# Mutations in a minibinder against a Trichoderma Ecp2 domain protein

A loop tyrosine stood out in this site, where it met two helices of the starting binder. The site also included phenylalanines, leucines and a few charged side chains. It belonged to an Ecp2 effector protein domain-containing protein from Trichoderma, and the binder was a helical protein of 87 residues.

Target sequence: MQLSVLLPFTFAFLASAAKGADPVPDPFALVFSHENYKGSQTLVDNQCTPLDSLYIGSIFIPTIKDHTIKCFFYNDEDCIHDSVVISYAISETSIPTKISDQIMAAECLYF

Starting binder sequence: NKEEKLKLFERLSQKAHRTNQIALAANDSGSSSAKADAEAWKASLLELIKLLEELIEEIPEQRRMFTRYHSMVQIFLQLVEFLLKNM

The predicted pose of the binder on its target:
């Protein structure tokens, strides 16, 4: 039986879980536009995701058993390795404006 | 009965989605209802987790799907608990 609830929401990730072969989801984080996990959310996954520097206030990084997610923030829109400004492996309540003003993109990877 | 549990799963999934959207919007706006909405979201996720654990045992032909879904719901449970801790 197919359980098809088609929802084009911020939780498109849940819909893909119904079809994935791997029980471990792809790495991701939620970037919040304001400090303390407030404001609009941008999903960052294992692909280079463009970000608006004005909307980078905090980041939620899930804890997944036996895996570590690390998210890299770049001052280049193509996530060139040498352009890393900062990285996080745990959630951060406040990303300093001095740092966030430089950010053009991000991506998250398993380690 | 499996059919009844699958209908319940669809209903609980829709409820978890709806409470998620309400809670995140209330958190974004700083609404006085933000804590109550986050608690409702948490409750919805816990109901869904319990049902998923039953479905994994009772419907082995869809175990992979339910296990993956269960992992994702656990991540959203982390998020809501994280928001509640920081309110």
């Amino acid at each position: 039986m197919q359980l098809s609830v088609l929802l084009p929401f911020t939780f498109a990730f849940l819909a893909s879980a119904a079809k994935g072969a791997d029980p471990v989801p792809d790495p991701f984080a939620l970037v919040f536009s304001h400090e303390n996990y407030k404001g609009s959310q941008t999903l960052v996954d294992n692909q280079c995701t463009p970000l608006d520097s004005l909307y980078i206030g905090s980041i939620f990084i899930p804890t997944i058993k036996d895996h570590t997610i690390k998210c890299f923030f770049y001052n280049d829109e193509d996530c060139i390795h040498d352009s890393v400004v900062i990285s996080y492996a745990i959630s951060e309540t406040s990303i300093p404006t001095k740092i966030s003003d430089q950010i053009m993109a991000a991506e998250c990877l398993y380690f | 009965n499996k059919e009844e549990k699958l209908k319940l799963f669809e209903r609980l999934s829709q409820k978890a989605h709806r409470t998620n959207q309400i809670a995140l919007a209330a958190n974004d706006s700083g609404s006085s209802s933000a804590k109550a909405d986050a608690e409702a979201w948490k409750a919805s996720l816990l109901e869904l987790i319990k049902l998923l654990e039953e479905l994994i045992e009772e419907i082995p032909e869809q175990r992979r799907m339910f296990t993956r879904y269960h992992s994702m719901v656990q991540i959203f449970l982390q998020l809501v608990e994280f928001l509640l801790k920081n309110m």

All structures and binding outcomes described here came from computational prediction, and none was measured. Each design was made from the best one so far, called the baseline, beginning with the starting binder.

Design 1. Predicted affinity after mutating asparagine 27 to tyrosine stood far above that of the baseline. In the binder's first helix, Asn27 had hydrogen-bonded to the backbone of target Tyr37. The tyrosine bonded to the backbone of target Asn36 instead and lay against target Lys38, so it probably helped by combining a polar contact with packing. The pose shifted, and binder Arg68 gained a salt bridge to target Asp26. This design became the baseline.

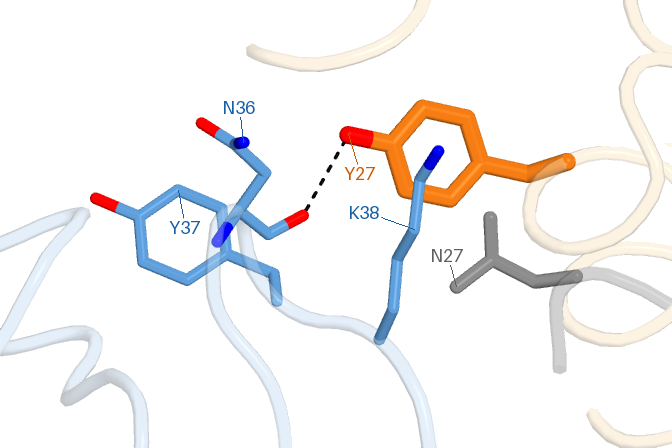
Asparagine 27 to tyrosine, with the old side chain gray, the new one orange, and target Asn36, Tyr37 and Lys38 blue. Dashes in these pictures mark polar contacts in a single prediction; a bond that most other predictions lack is treated as absent in the text.

Design 2. Relative to the baseline, mutating tyrosine 27 to asparagine and serine 71 to tyrosine greatly weakened the predicted association. Position 27 lost its contacts with target Asn36 and Lys38. In the third helix, Tyr71 reached target Pro23, Val24, Pro25 and Ile64, whereas serine had rested on target Phe28. Given design 1, the reversion probably explained some of the loss. Neither mutation was kept.

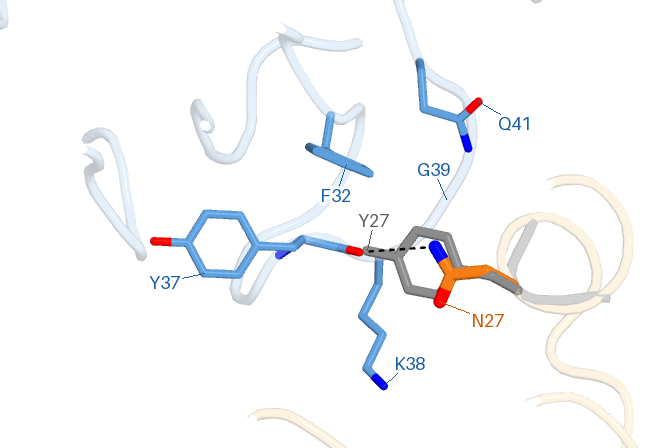
Tyrosine 27 to asparagine near target Tyr37 and Lys38, with the old binder laid onto the new pose.

Design 3. The joint effect of leucine 24 to methionine and phenylalanine 82 to tyrosine was to strengthen the modelled interaction. Leu24, in the first helix, had grazed target Gln41, and the flexible methionine also brushed target Phe32 and Tyr37. In the third helix, Tyr82 retained the packing against target Tyr37 and Phe60. The pose moved, but these small differences did not explain the gain. Both mutations were carried forward.

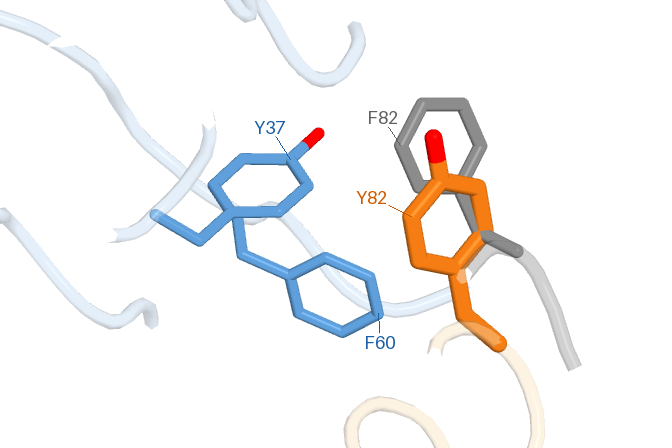
Phenylalanine 82 to tyrosine beside target Tyr37 and Phe60.

Design 4. With glutamine 78 changed to isoleucine, the design was expected to fall short of the baseline in binding. Gln78, in the third helix, had packed against target Phe60, Pro62 and Thr63 and hydrogen-bonded to the Thr63 backbone. Isoleucine, whose side chain cannot form such a bond, retained only the first two contacts. Losing hold of that loop residue was the likely cost, and glutamine stayed.

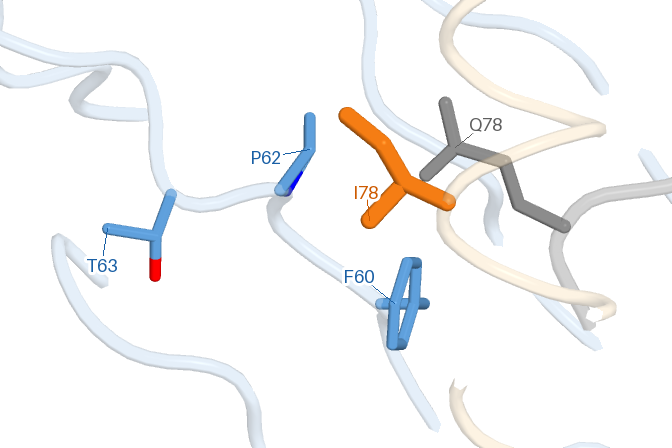
Glutamine 78 to isoleucine beside target Phe60, Pro62 and Thr63.

Design 5. Computed affinity after mutating tyrosine 27 to phenylalanine and phenylalanine 76 to asparagine stood below that of the baseline. Phe27 still lay against target Lys38 but lacked the hydrogen bond to target Asn36. In the third helix, the small, polar Asn76 only skimmed target Leu30, where the ring had packed. Either loss could have mattered, and both mutations were dropped.

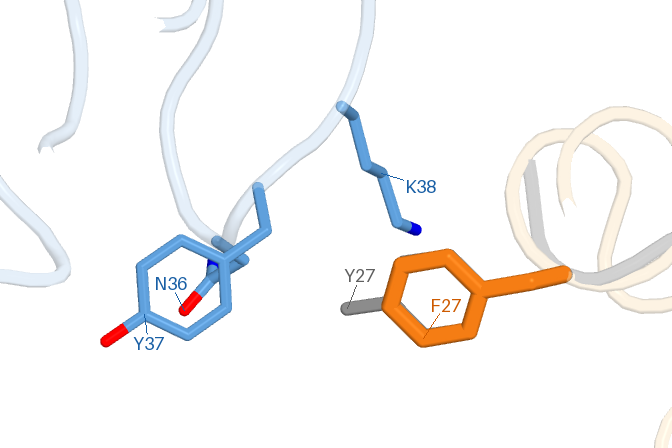
Tyrosine 27 to phenylalanine near target Asn36 and Lys38, with the old binder overlaid on the new pose.

Design 6. Compared with the baseline, mutating arginine 68 to tyrosine and isoleucine 75 to alanine weakened the predicted association. Both lay in the third helix. Arg68 had formed salt bridges with target Asp26 and Asp45 and touched target Phe28, whereas tyrosine met target Ala17 and Pro25. The short Ala75 kept target Phe28 and Pro62 but lost Leu30. This design could not separate the two effects and was set aside.

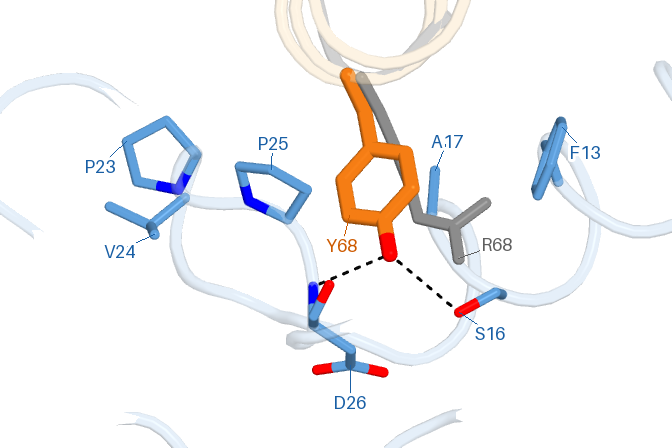
Arginine 68 to tyrosine near target Ala17, Pro25 and Asp26, with the old binder laid onto the new pose.

Design 7. Mutating aspartate 28 to glutamine left the predicted strength of the interaction about the same. Asp28, in the first helix, had scarcely reached target Lys38 and Gly39. The longer glutamine packed against the lysine and hydrogen-bonded to the glycine backbone. These extra contacts brought no evident benefit, so aspartate stayed.

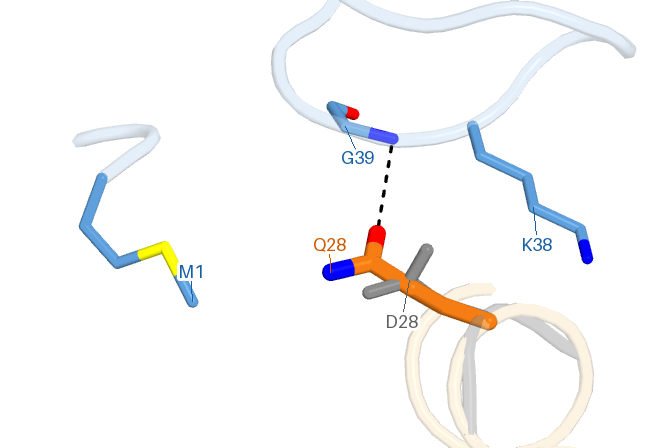
Aspartate 28 to glutamine near target Lys38 and Gly39, with the old binder overlaid on the new pose.

Design 8. Given methionine 24 to isoleucine and aspartate 28 to histidine, the design was expected to bind less well than the baseline. Ile24 lost methionine's light contacts with target Phe32 and Tyr37. His28 packed against target His34 and Lys38 and bonded to the backbone of target Gly39. The pose shifted, and the contacts offered no clear explanation. The baseline was retained.

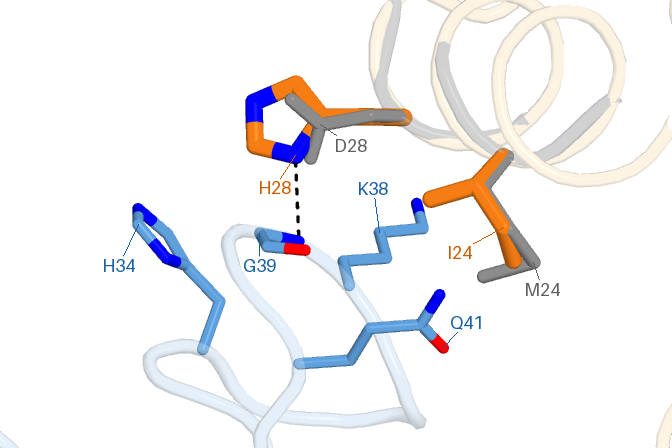
Aspartate 28 to histidine and methionine 24 to isoleucine near target His34, Lys38, Gly39 and Gln41, with the old binder superimposed.

Design 9. Predicted affinity after mutating glutamate 57 to aspartate and arginine 68 to methionine fell below that of the baseline. Position 57, in the second helix, had no lasting target contact in either form. Met68 merely grazed target Pro23, giving up both salt bridges and the packing against target Phe28. That withdrawal seemed the likelier cause, although it was not tested alone. Neither mutation was kept.

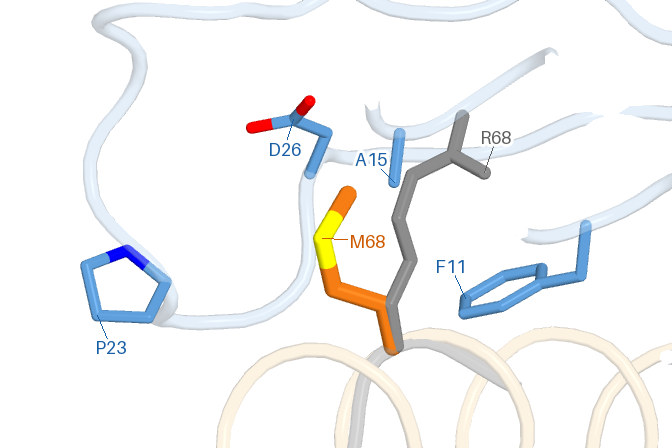
Arginine 68 to methionine near target Pro23 and Asp26, with the old binder laid onto the new pose.

Design 10. Relative to the baseline, mutating isoleucine 75 to valine and lysine 85 to alanine strengthened the computed association. Valine, one carbon smaller, preserved the packing against target Phe28, Leu30 and Pro62 in a shifted pose. Position 85, late in the third helix, made no persistent target contact before or after. A better fit of valine or alanine's preference for helices might have contributed, but the contacts did not settle this. The pair entered the baseline.

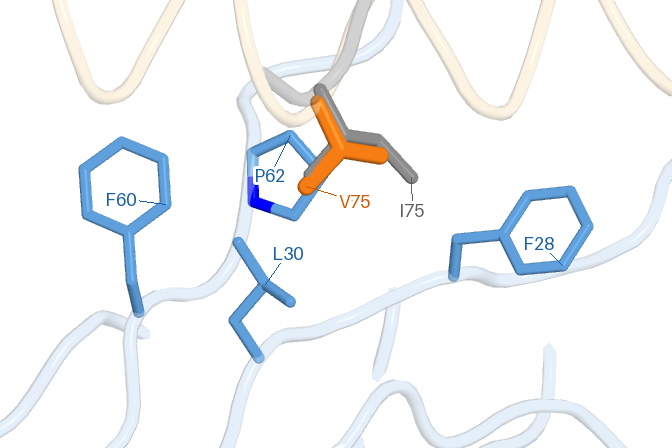
Isoleucine 75 to valine near target Phe28, Leu30 and Pro62, with the old binder overlaid on the new pose.

Design 11. The mutation of glutamine 14 to lysine made little difference to modelled binding. Neither side chain at this first-helix position engaged the target steadily, so the added charge apparently found no partner there. Binder Arg64 lost its hydrogen bond to the backbone of target Ala21 without evident cost. Glutamine stayed.

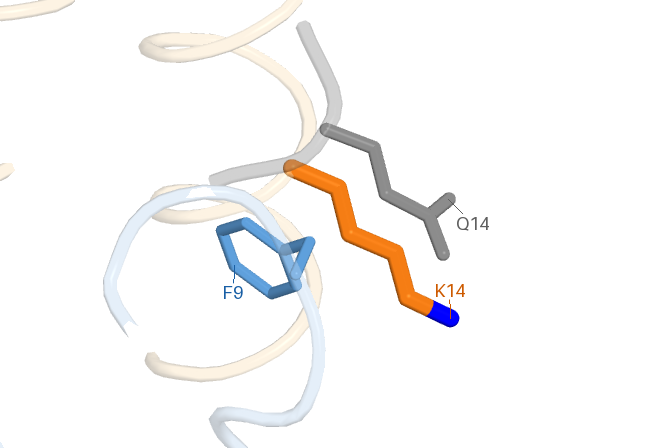
Glutamine 14 to lysine, shown with target Phe9.

Design 12. With histidine 17 changed to tryptophan and phenylalanine 76 to tyrosine, the design was expected to roughly equal the baseline in binding. In the first helix, Trp17 gave up a hydrogen bond to the backbone of target Leu6 and packed against target Pro8 and Phe9. Tyr76 kept target Leu30 while exchanging Val5 for Phe9. Other rings thus seemed acceptable, at least together, but were not adopted.

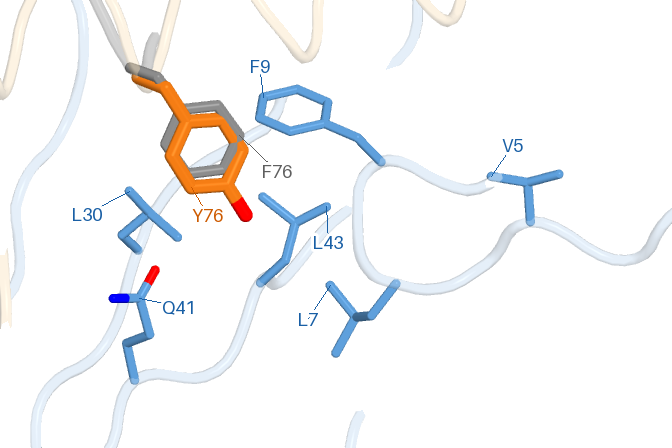
Phenylalanine 76 to tyrosine among target Val5, Phe9 and Leu30.

Design 13. Predicted affinity after mutating glutamate 10 to proline and aspartate 28 to asparagine stood about level with that of the baseline. Pro10, in the first helix, rested against target Phe11, which glutamate had only brushed. Asn28 packed against target Lys38 and bonded to the backbone of target Gly39. As in design 7, added contacts brought no advantage, and the baseline remained.

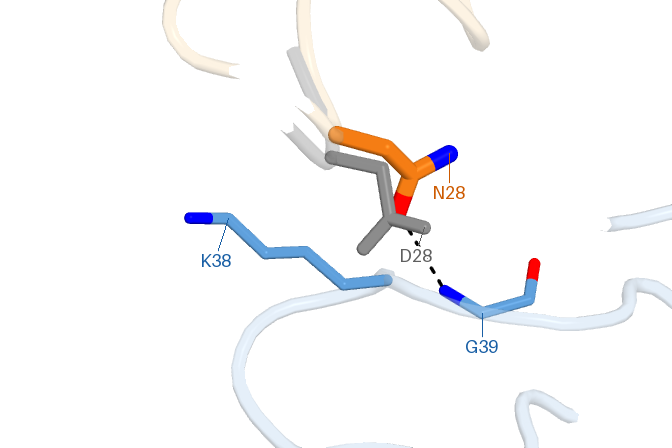
Aspartate 28 to asparagine beside target Lys38 and Gly39.

Design 14. Against the baseline, mutating phenylalanine 9 to serine and aspartate 28 to threonine sharply weakened the modelled association. The binder's Phe9, in the first helix, had packed against target Phe11, and neither new side chain held a stable contact. As the pose moved, binder Tyr27 also lost target Asn36 and Lys38. Removing the ring or placing threonine next to Tyr27 could have unsettled this helix. Both mutations were discarded.

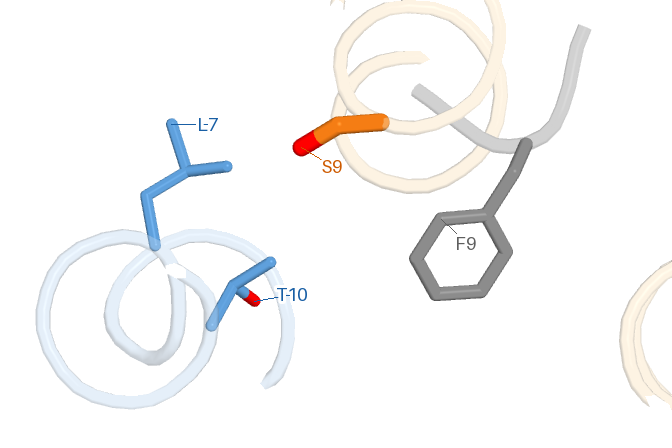
Binder phenylalanine 9 to serine near target Leu7 and Thr10, with the old binder laid onto the new pose.

Design 15. The combined effect of phenylalanine 76 to serine and glutamine 78 to glutamate was to weaken the predicted interaction. Ser76 lost the packing against target Val5 and Leu30. Glu78 retained glutamine's contacts and added a hydrogen bond to target Thr63. The missing ring was a plausible cause, consistent with design 5, although the new charge might also have hurt. Neither mutation was kept.

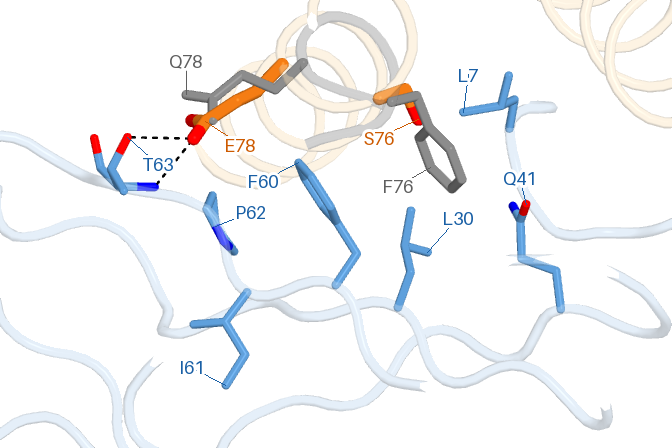
Glutamine 78 to glutamate and phenylalanine 76 to serine near target Leu30, Phe60, Pro62 and Thr63.

Design 16. Given arginine 68 to tyrosine alone, the design was expected to bind about as well as the baseline. Tyrosine lost both salt bridges but still packed against target Asp26 and Phe28, unlike the replacements in designs 6 and 9. Packing therefore seemed sufficient here without the charge. This also cast suspicion on Ala75 in design 6, although the baseline had since changed. Arginine stayed.

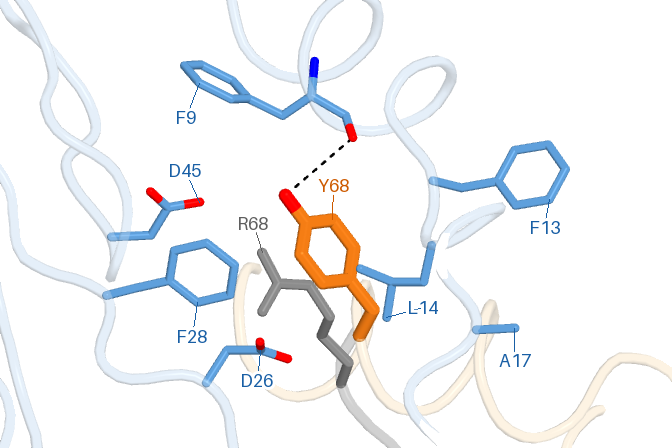
Arginine 68 to tyrosine among target Ala17, Asp26, Phe28 and Asp45.

Design 17. Computed affinity after mutating serine 13 to threonine and valine 75 to glycine stood far below that of the baseline. Position 13, in the first helix, lost only a faint contact with target Phe9. Gly75 gave up valine's firm packing against target Phe28, Leu30 and Pro62, and binder Arg68 and Ser71 also lost that phenylalanine. Glycine, which leaves a gap and tends to destabilize helices, was the likelier cause but was not isolated. The design was dropped.

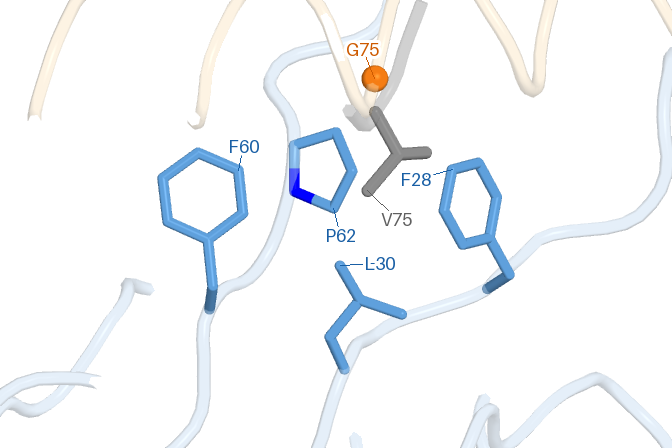
Valine 75 to glycine among target Phe28, Leu30, Phe60 and Pro62.

Design 18. Relative to the baseline, mutating leucine 79 to aspartate greatly weakened the predicted association. Leu79, in the third helix, had lain against target Tyr37 and Phe60. The mutant could not be placed reliably on the target, so its contacts were unknown. Burying a negative charge against two aromatic rings was presumably too costly, and leucine stayed.

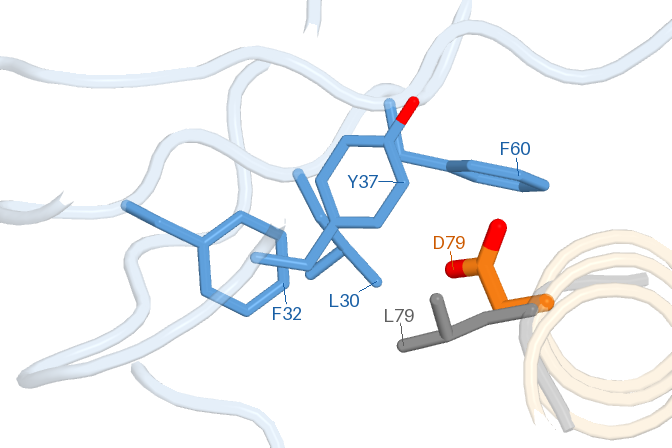
Leucine 79 to aspartate near target Tyr37 and Phe60, with the variant laid onto the earlier design's pose.

Design 19. Together, serine 13 to aspartate and methionine 24 to tryptophan weakened the modelled interaction. Asp13 lost serine's slight contact with target Phe9, while Trp24 packed against target Phe32 and Tyr37 and hydrogen-bonded to the backbone of target Gly39. These fuller contacts did not account for the decline, and neither mutation was kept.

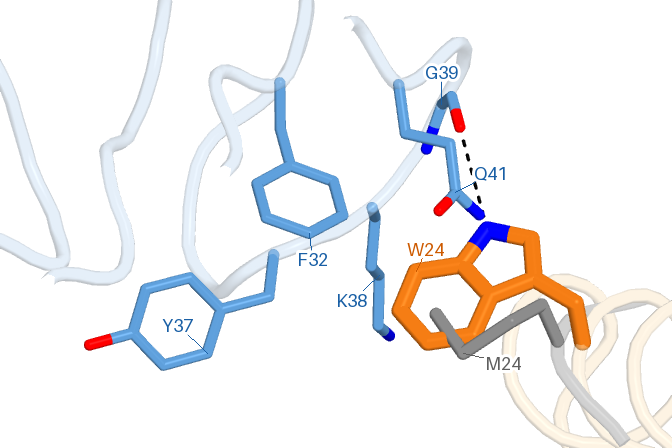
Methionine 24 to tryptophan beside target Phe32, Tyr37 and Gly39.

Design 10 was the best overall, with a confidently modelled interface and predicted binding far stronger than that of the starting binder. It carried Met24, Tyr27, Val75, Tyr82 and Ala85.

Final binder sequence: NKEEKLKLFERLSQKAHRTNQIAMAAYDSGSSSAKADAEAWKASLLELIKLLEELIEEIPEQRRMFTRYHSMVQVFLQLVEYLLANM

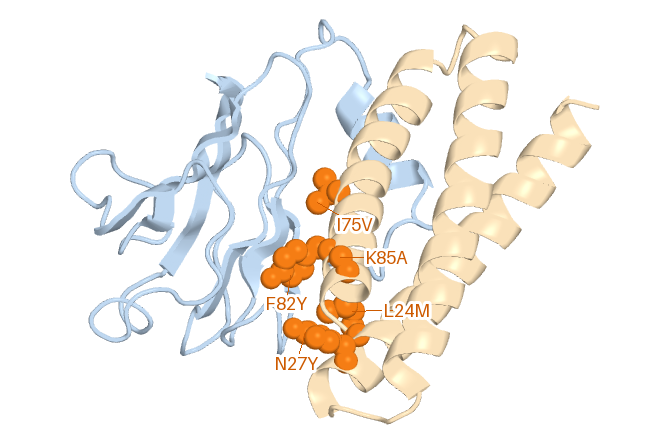
The final complex, with the target pale blue, the binder pale orange, and side chains that differ from the start as orange spheres.

The predictions favored a binder whose third helix laid hydrophobic side chains across the target's nonpolar surface. Binder Val75 met target Phe28, Leu30 and Pro62, an aromatic ring at 76 covered target Leu30, and binder Leu79 and Tyr82 met target Tyr37 and Phe60. Alongside them, the favored residues were glutamine at 78, bonded to the backbone of target Thr63, and arginine or tyrosine at 68, lying against target Asp26 and Phe28. On the first helix, the clearest preference was for tyrosine at 27, which combined a backbone hydrogen bond with packing, while binder Phe9 supplied a ring against target Phe11.

The predictions disfavored aspartate at binder position 79 and isoleucine at 78. On the less certain evidence of paired mutations, they also disfavored glycine or alanine at 75 and small polar residues at 9 and 76. Extra contacts from position 28, or from a bulky ring at 24, came with no gain in predicted binding.